# Reading a minibinder interface one side chain at a time

The target is a DUF4760 domain-containing protein from Haloferacales: MITIQGSTLVLATATLTGAVLGATANILWESWNKRKKRDNLRRAIWAEMMTVRPYLAGTFGPEGQFLRKTIYENNADDLTILSDDEVEAIVAFYGHIINLQAAVNQSGDETFDRNNTFAEAYMQSDVRVWFNHAVEQLYPHVDIDDGLDEVKIPGPVSL

The starting design is an 86-residue minibinder: MNKEKIEKFLEKLKISLKKALSDHGEDSDLGDFFANFLLNQDTLEEKYKSAEFVKNIFKKKYADNPELKERLSKAMDDFIKFLESL

In silico complex, binder last:
């Protein structure tokens, strides 16, 4: 004959074990989702920065709204899930992007006027510095084949 | 062809700008930017006008550093003379 105390103890132990496993699973799931959201935001910002890079390197000339900031602006309230160093670099970079695009938007419509306005505004900005800082902060978190030095806007050639 | 000559001269210009900027503690990456900027102007006339514009940008930016200003202006003048020879 199984005693009522024996059956109650087995059931109570099973219930407690299940609650602990459930609480642990919930904690792990929330941590995993937060990490995935953070990494997805990093990849999205990275992708947008790479569309802007050719214009900052002088490879492409300004056309229309060539300095994209849509991903940054649509996700601005979530930036705090990134590190402080990431946030500082990204916000500073996009601040320069907004100012550069605004300067070019106020120029004449001719390609020559847009190009020269962009070149002058670019000269007076720190956009290169903050592009490279943001790239440095994001690079460990994105999975790309290129080396960091290949992605940064070039500096002096070392011997 | 003129395109190849221009590309070769812009490489020399890039090196001259970068050295001048670096020697004076300035951001030598500006040399890369402006060399590409000048390459990307569509016509010879646009390259010439843009080179004059870049020269004026350097004069304004580095007004307080006469040695750097003169070095950058000379490099730009050499490129302008090259364009005029085409």
């Amino acid at each position: 004959m199984i005693t009522i105390q024996g059956s109650t103890l087995v059931l109570a132990t099973a219930t407690l074990t299940g609650a602990v496993l459930g609480a642990t699973a919930n904690i792990l799931w929330e941590s995993w989702n937060k990490r995935k959201k953070r990494d997805n935001l990093r990849r999205a910002i990275w992708a947008e920065m790479m569309t802007v890079r050719p214009y900052l390197a002088g490879t492409f000339g300004p056309e229309g709204q060539f300095l994209r900031k849509t991903i940054y602006e649509n996700n601005a309230d979530d930036l705090t899930i990134l590190s402080d160093d990431e946030v500082e670099a990204i916000v500073a970079f996009y601040g320069h992007i907004i100012n550069l695009q605004a300067a070019v938007n106020q120029s004449g419509d001719e390609t020559f006027d847009r190009n020269n306005t962009f070149a002058e505004a670019y000269m007076q900005s720190d956009v290169r510095v903050w592009f490279n800082h943001a790239v440095e902060q994001l690079y460990p978190h994105v999975d790309i084949d290129d080396g960091l030095d290949e992605v940064k806007i070039p500096g002096p050639v070392s011997l | 062809m003129n395109k190849e000559k221009i590309e070769k001269f812009l490489e020399k210009l890039k090196i001259s700008l970068k050295k001048a900027l670096s020697d004076h503690g300035e951001d030598s990456d500006l040399g890369d930017f402006f060399a590409n900027f000048l390459l990307n102007q569509d016509t010879l006339e646009e390259k010439y006008k843009s080179a004059e514009f870049v020269k004026n940008i350097f004069k304004k930016k580095y007004a307080d550093n006469p040695e750097l200003k003169e070095r950058l202006s000379k490099a730009m003048d050499d490129f302008i003379k090259f364009l005029e020879s085409l």

The site combines a helical surface of the target, running from F112 to R128, with the segment around G58 and a loop at P154 to P156. Binder helix 2 reaches all three regions, while helix 3 lies along target F112, N116, E120 and M123. The structures and effects on binding described here are a model's informed guesses, and none has been measured.

## The ends of helix 3

Step 1 makes K61→M in the binder, replacing a lysine that rests against target M123. The variant is predicted to bind worse than the start. It has no reliably placed complex, so its contacts cannot explain why one methionine beside another fails to help.

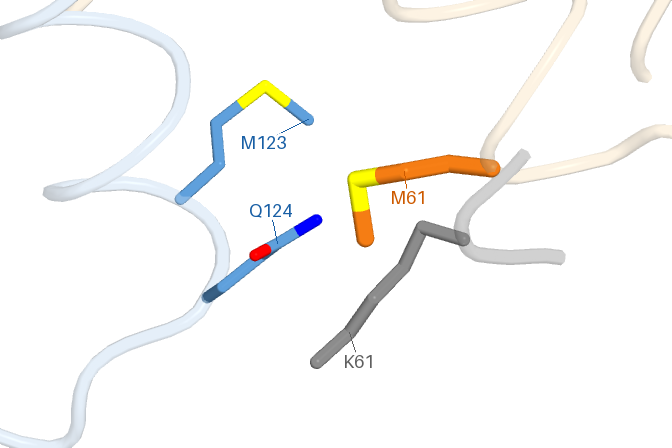
K61→M near target M123 and Q124, with the old side chain in gray, the new one in orange and target residues in blue. The close-ups each come from a single predicted structure, whose polar contacts are dashed; the text follows the consensus of the predictions, so the two can differ.

Step 2 tries K49→F at the other end of the helix, where the lysine lies against target F112. Computed binding goes down. The binder's placement is again uncertain, leaving no evidence that the two rings would stack.

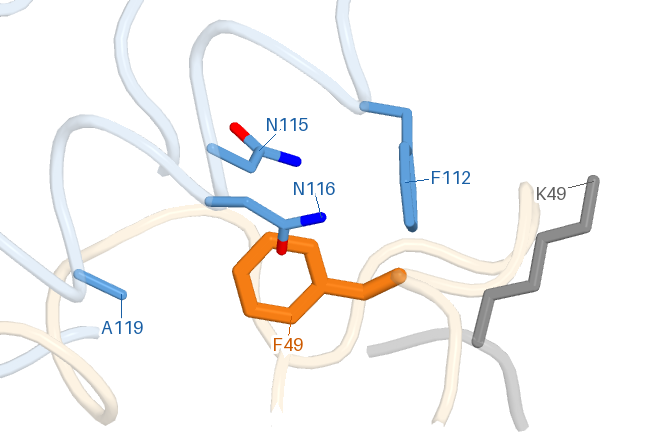
K49→F laid onto the earlier design's pose, with target F112, N115, N116 and A119.

## The aromatic center

Step 3 pairs F33→Y with F37→N. Binder F33 contacts target G58, F118, A119 and Y122, and F37 covers target N115, N116 and A119. The pair is inferior by the score and yields no dependable pose. Both mutations add polar groups that may be costly to bury, though their effects cannot be separated.

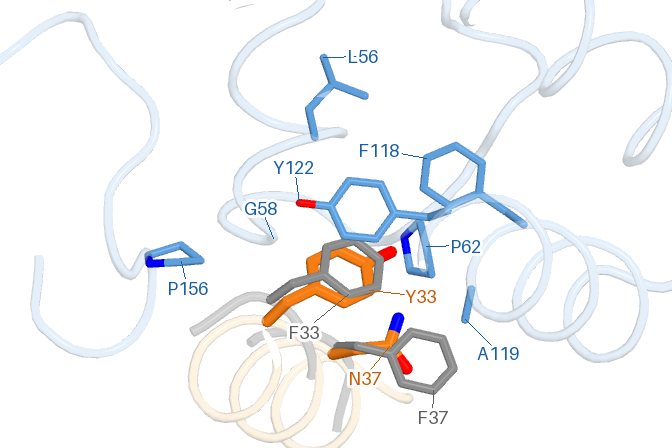
F33→Y and F37→N among target residues including G58, F118, A119 and Y122.

Step 4 changes the first of those rings alone, with F33→M. This is predicted to diminish binding. The new contacts are uncertain, but a flexible chain plausibly fills the space by target F118 and Y122 less well than a flat ring.

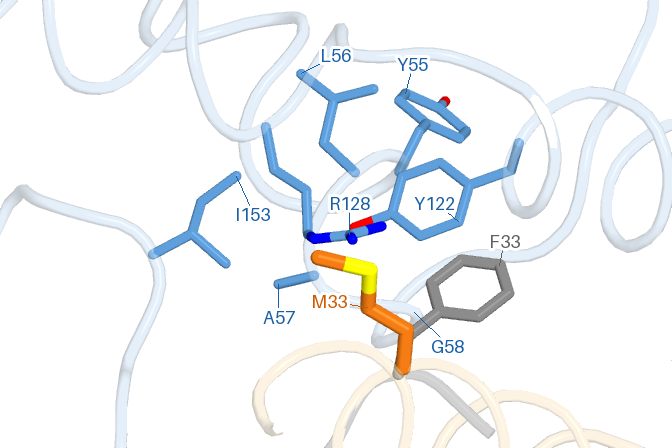
F33→M overlaid on the earlier design's pose, near target L56, A57, G58 and Y122.

Step 5 combines F37→W, at the ring over target N115 and A119, with S50→V, at a serine that only grazes target F112 and N116. Computed binding falls, and no convincing complex emerges. Added bulk at either position could be responsible.

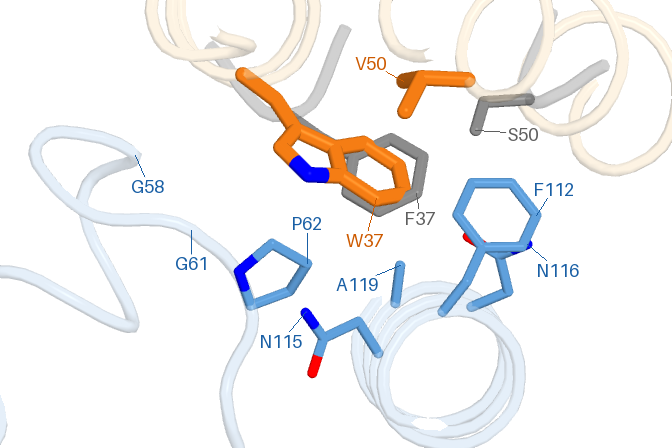
F37→W and S50→V near target G58, F112, N115, N116 and A119.

Step 6 makes F53→A and Y62→I. Binder F53 lies against target N116 and E120, and Y62 against target M123. The variant is predicted to bind worse, so the start remains the running best. Without a trustworthy pose, lost packing from the two rings is only a plausible explanation.

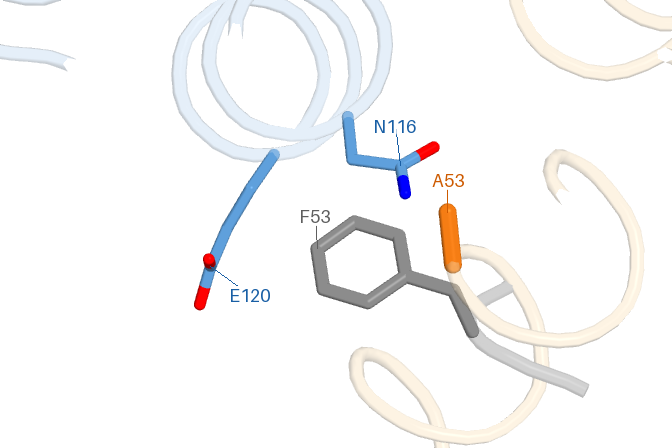
F53→A laid onto the earlier design's pose, with target N116 and E120.

## Helix 2 and the proline loop

Step 7 introduces D29→G and S73→A. Binder D29 sits against target R128 and P154, whereas S73, in helix 4, has no consistent target contact. The pair is predicted to bind far better, and both mutations enter the running best.

G29 only brushes target R128, P154 and G155, and A73 still makes no steady contact. The gains appear nearby: binder D27 now meets target G155 and P156, and F33 reaches target L56. Meanwhile binder L30, F37 and Y62 lose contact with target R128, N116 and M123, respectively. Removing the aspartate side chain may let the binder settle against the loop, although no variant separates this from an effect of A73.

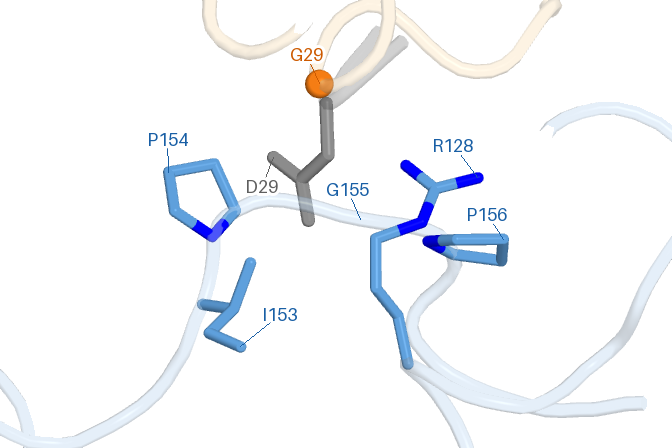
D29→G beside target R128 and residues I153 to P156.

Step 8 makes D32→E, lengthening an acidic side chain that leans on target P154. The result is inferior to the new running best by the score. E32 scarcely reaches the proline. Since the charge is unchanged, the shorter aspartate probably just fits better.

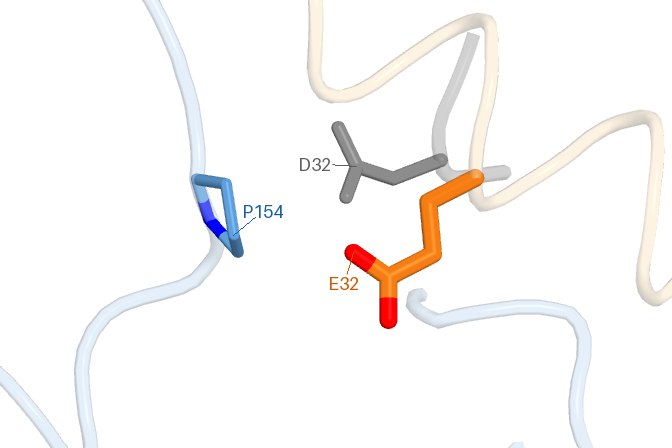
D32→E next to target P154.

Step 9 joins L30→V with F37→Y. The leucine touches target M123, and the phenylalanine touches target N115 and A119. Computed binding goes down. Yet those contacts all persist, Y37 adds a hydrogen bond to target N116, and binder I57 gains target A119, so the contacts do not explain the loss. An extra hydrogen bond need not repay the cost of taking polar groups out of water.

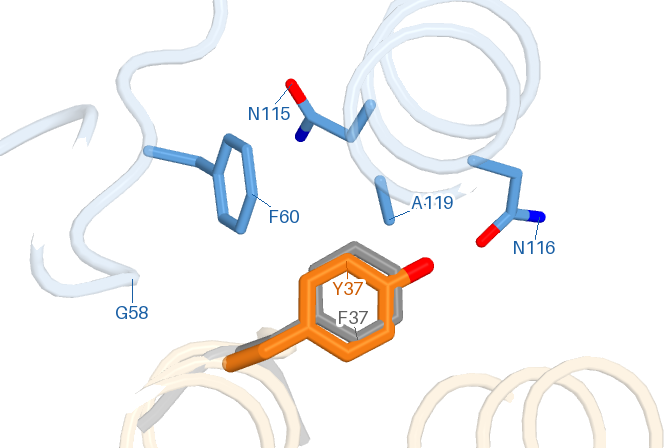
F37→Y with target G58, F60, N115, N116 and A119.

## Along the target's helical surface

Step 10 tests I57→M in helix 3, where the isoleucine contacts target E120 and M123. It is predicted to boost binding and is carried forward. M57 keeps both partners and adds target A119. Its longer, unbranched chain likely reaches nonpolar surface that isoleucine covers poorly in this design.

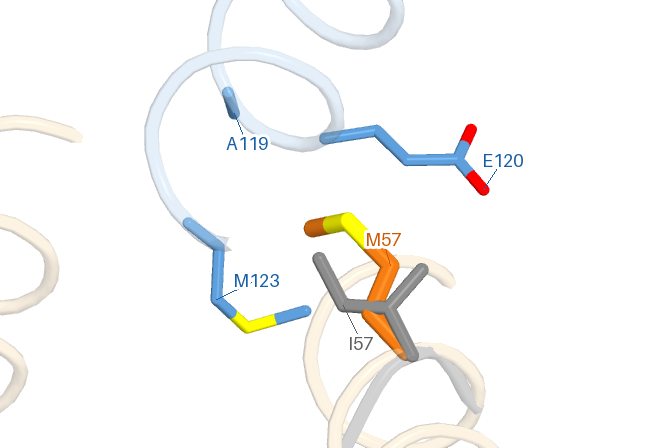
I57→M with target A119, E120 and M123.

Step 11 makes S50→H, at the serine lying just within reach of target F112 and N116. Computed binding goes up, and H50 joins the running best. The histidine lies against target F112 and N115 and forms a hydrogen bond with N116. A polar ring seems well suited to this patch, which offers both an aromatic face and amide groups.

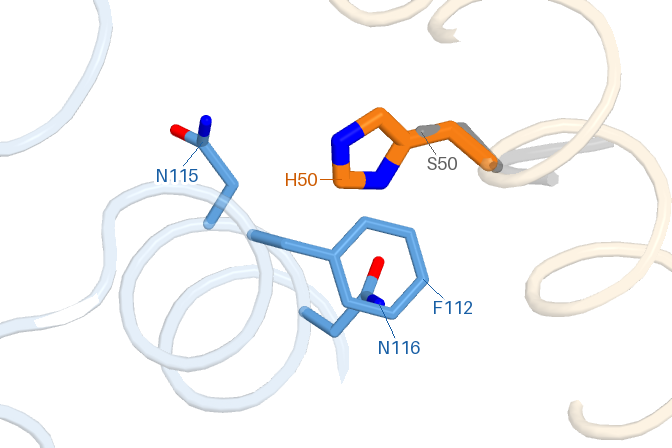
S50→H with target F112, N115 and N116.

Step 12 combines D27→E and L30→I. Binder D27, in a loop, forms a salt bridge with target R128 and touches G155 and P156, while L30 contacts target M123. Predicted binding is essentially unchanged, and neither mutation is kept.

E27 retains the salt bridge but leaves the target loop, and I30 touches both M123 and R128. Binder G29 gains a backbone hydrogen bond with target P154 as D32 loses that proline, and Y62 regains target M123. These gains and losses may roughly cancel.

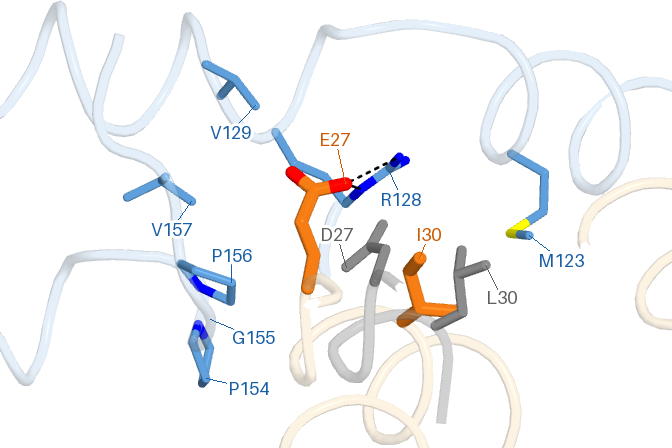
D27→E and L30→I near target M123, R128 and residues P154 to V157.

Step 13 makes F53→I, replacing a ring that now rests on target N116. The variant is level with the running best by the score, so F53 stays. I53 contacts target F112 and N116, and binder M57 also picks up N116. The position apparently accepts a sizeable nonpolar side chain without needing a ring.

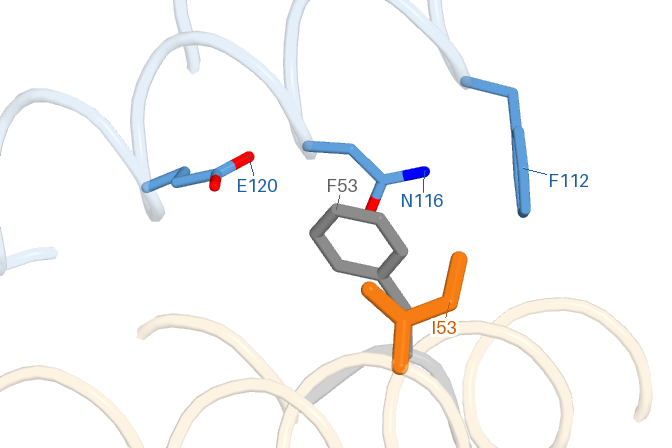
F53→I with target F112, N116 and E120.

## Helix 2 and the loop before it

Step 14 tries F34→W, where the phenylalanine sits against target A119 and M123. The variant is predicted to bind far worse. W34 keeps both contacts, but binder F33 loses target A119 and H50 loses its hydrogen bond to target N116. The larger ring probably acts as a wedge, disturbing the fit beyond its own position.

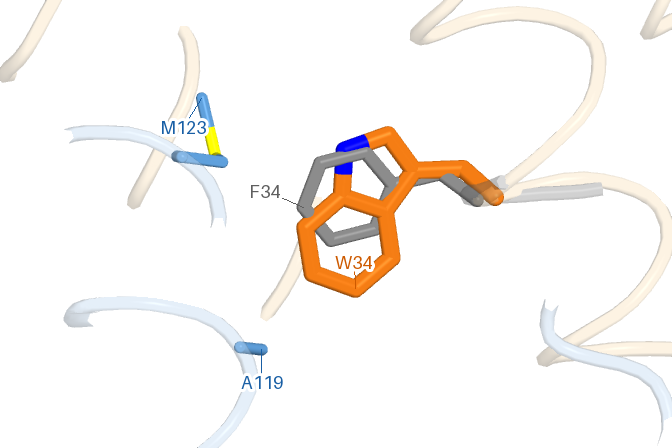
F34→W with target A119 and M123.

Step 15 pairs N36→Q with F37→I. Binder N36 forms a hydrogen bond to the backbone of target A57 and touches G58, while F37 covers target N115 and A119. Computed binding drops sharply. Both new residues contact only G58, so the hydrogen bond and the packing on the target helix are gone. Either loss could account for the decline.

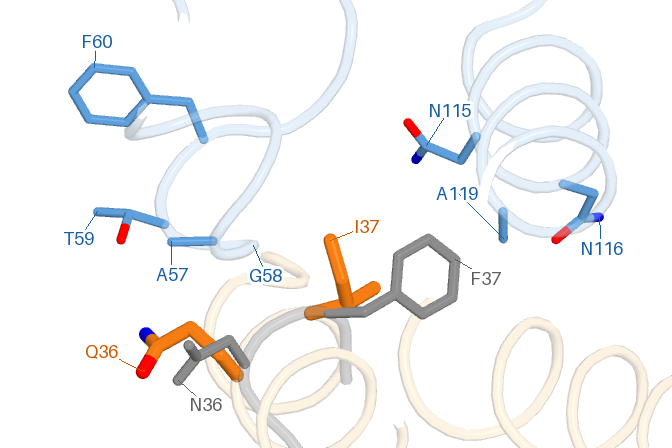
N36→Q and F37→I with target A57 to F60, N115, N116 and A119.

Step 16 makes D27→V, at the aspartate that pairs with target R128 and lies against G155 and P156. This is predicted to diminish binding. V27 still touches R128 and P156 but cannot form a salt bridge. Binder L30 gains target Y122 and R128, which apparently does not make up for the missing charge pair.

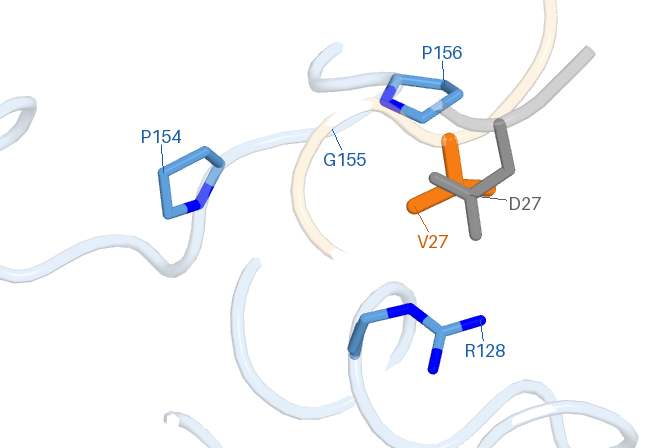
D27→V with target R128, P154, G155 and P156.

## What the target wants

The best design overall carries D29→G, S50→H, I57→M and S73→A, and is predicted to bind far better than the start, with a confidently modelled interface.

Its sequence is: MNKEKIEKFLEKLKISLKKALSDHGEDSGLGDFFANFLLNQDTLEEKYKHAEFVKNMFKKKYADNPELKERLAKAMDDFIKFLESL

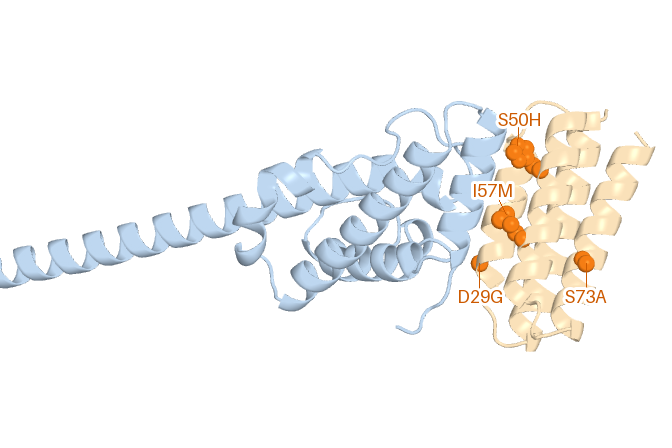
The whole final complex, with the target in pale blue, the binder in pale orange and side chains that differ from the start as orange spheres.

The predictions favor a center of phenylalanines at binder positions 33, 34 and 37, spread over target L56 to G58 and the helical surface around A119. Beside them, the short amides of N36 and N40 bond to the target backbone from A57 to T59. Near target R128 and the proline loop, they favor an acidic residue at 27, aspartate at 32 and probably glycine at 29, which is tested only together with A73.

On helix 3, the favored choices are histidine at 50, facing target F112, N115 and N116, and methionine at 57, facing target A119, E120 and M123. Position 53 takes phenylalanine or isoleucine. The lysines at 49 and 61 are preferred to the nonpolar replacements tried, and K60 keeps a salt bridge with target E120.

The predictions argue against enlarging F34 to tryptophan, trading F33 for methionine, lengthening D32 or removing the charge at 27. Every variant that replaces F37 also fares worse, though always alongside a second mutation. Added reach appears most useful where target surface lies uncovered and the neighboring contacts can stay intact.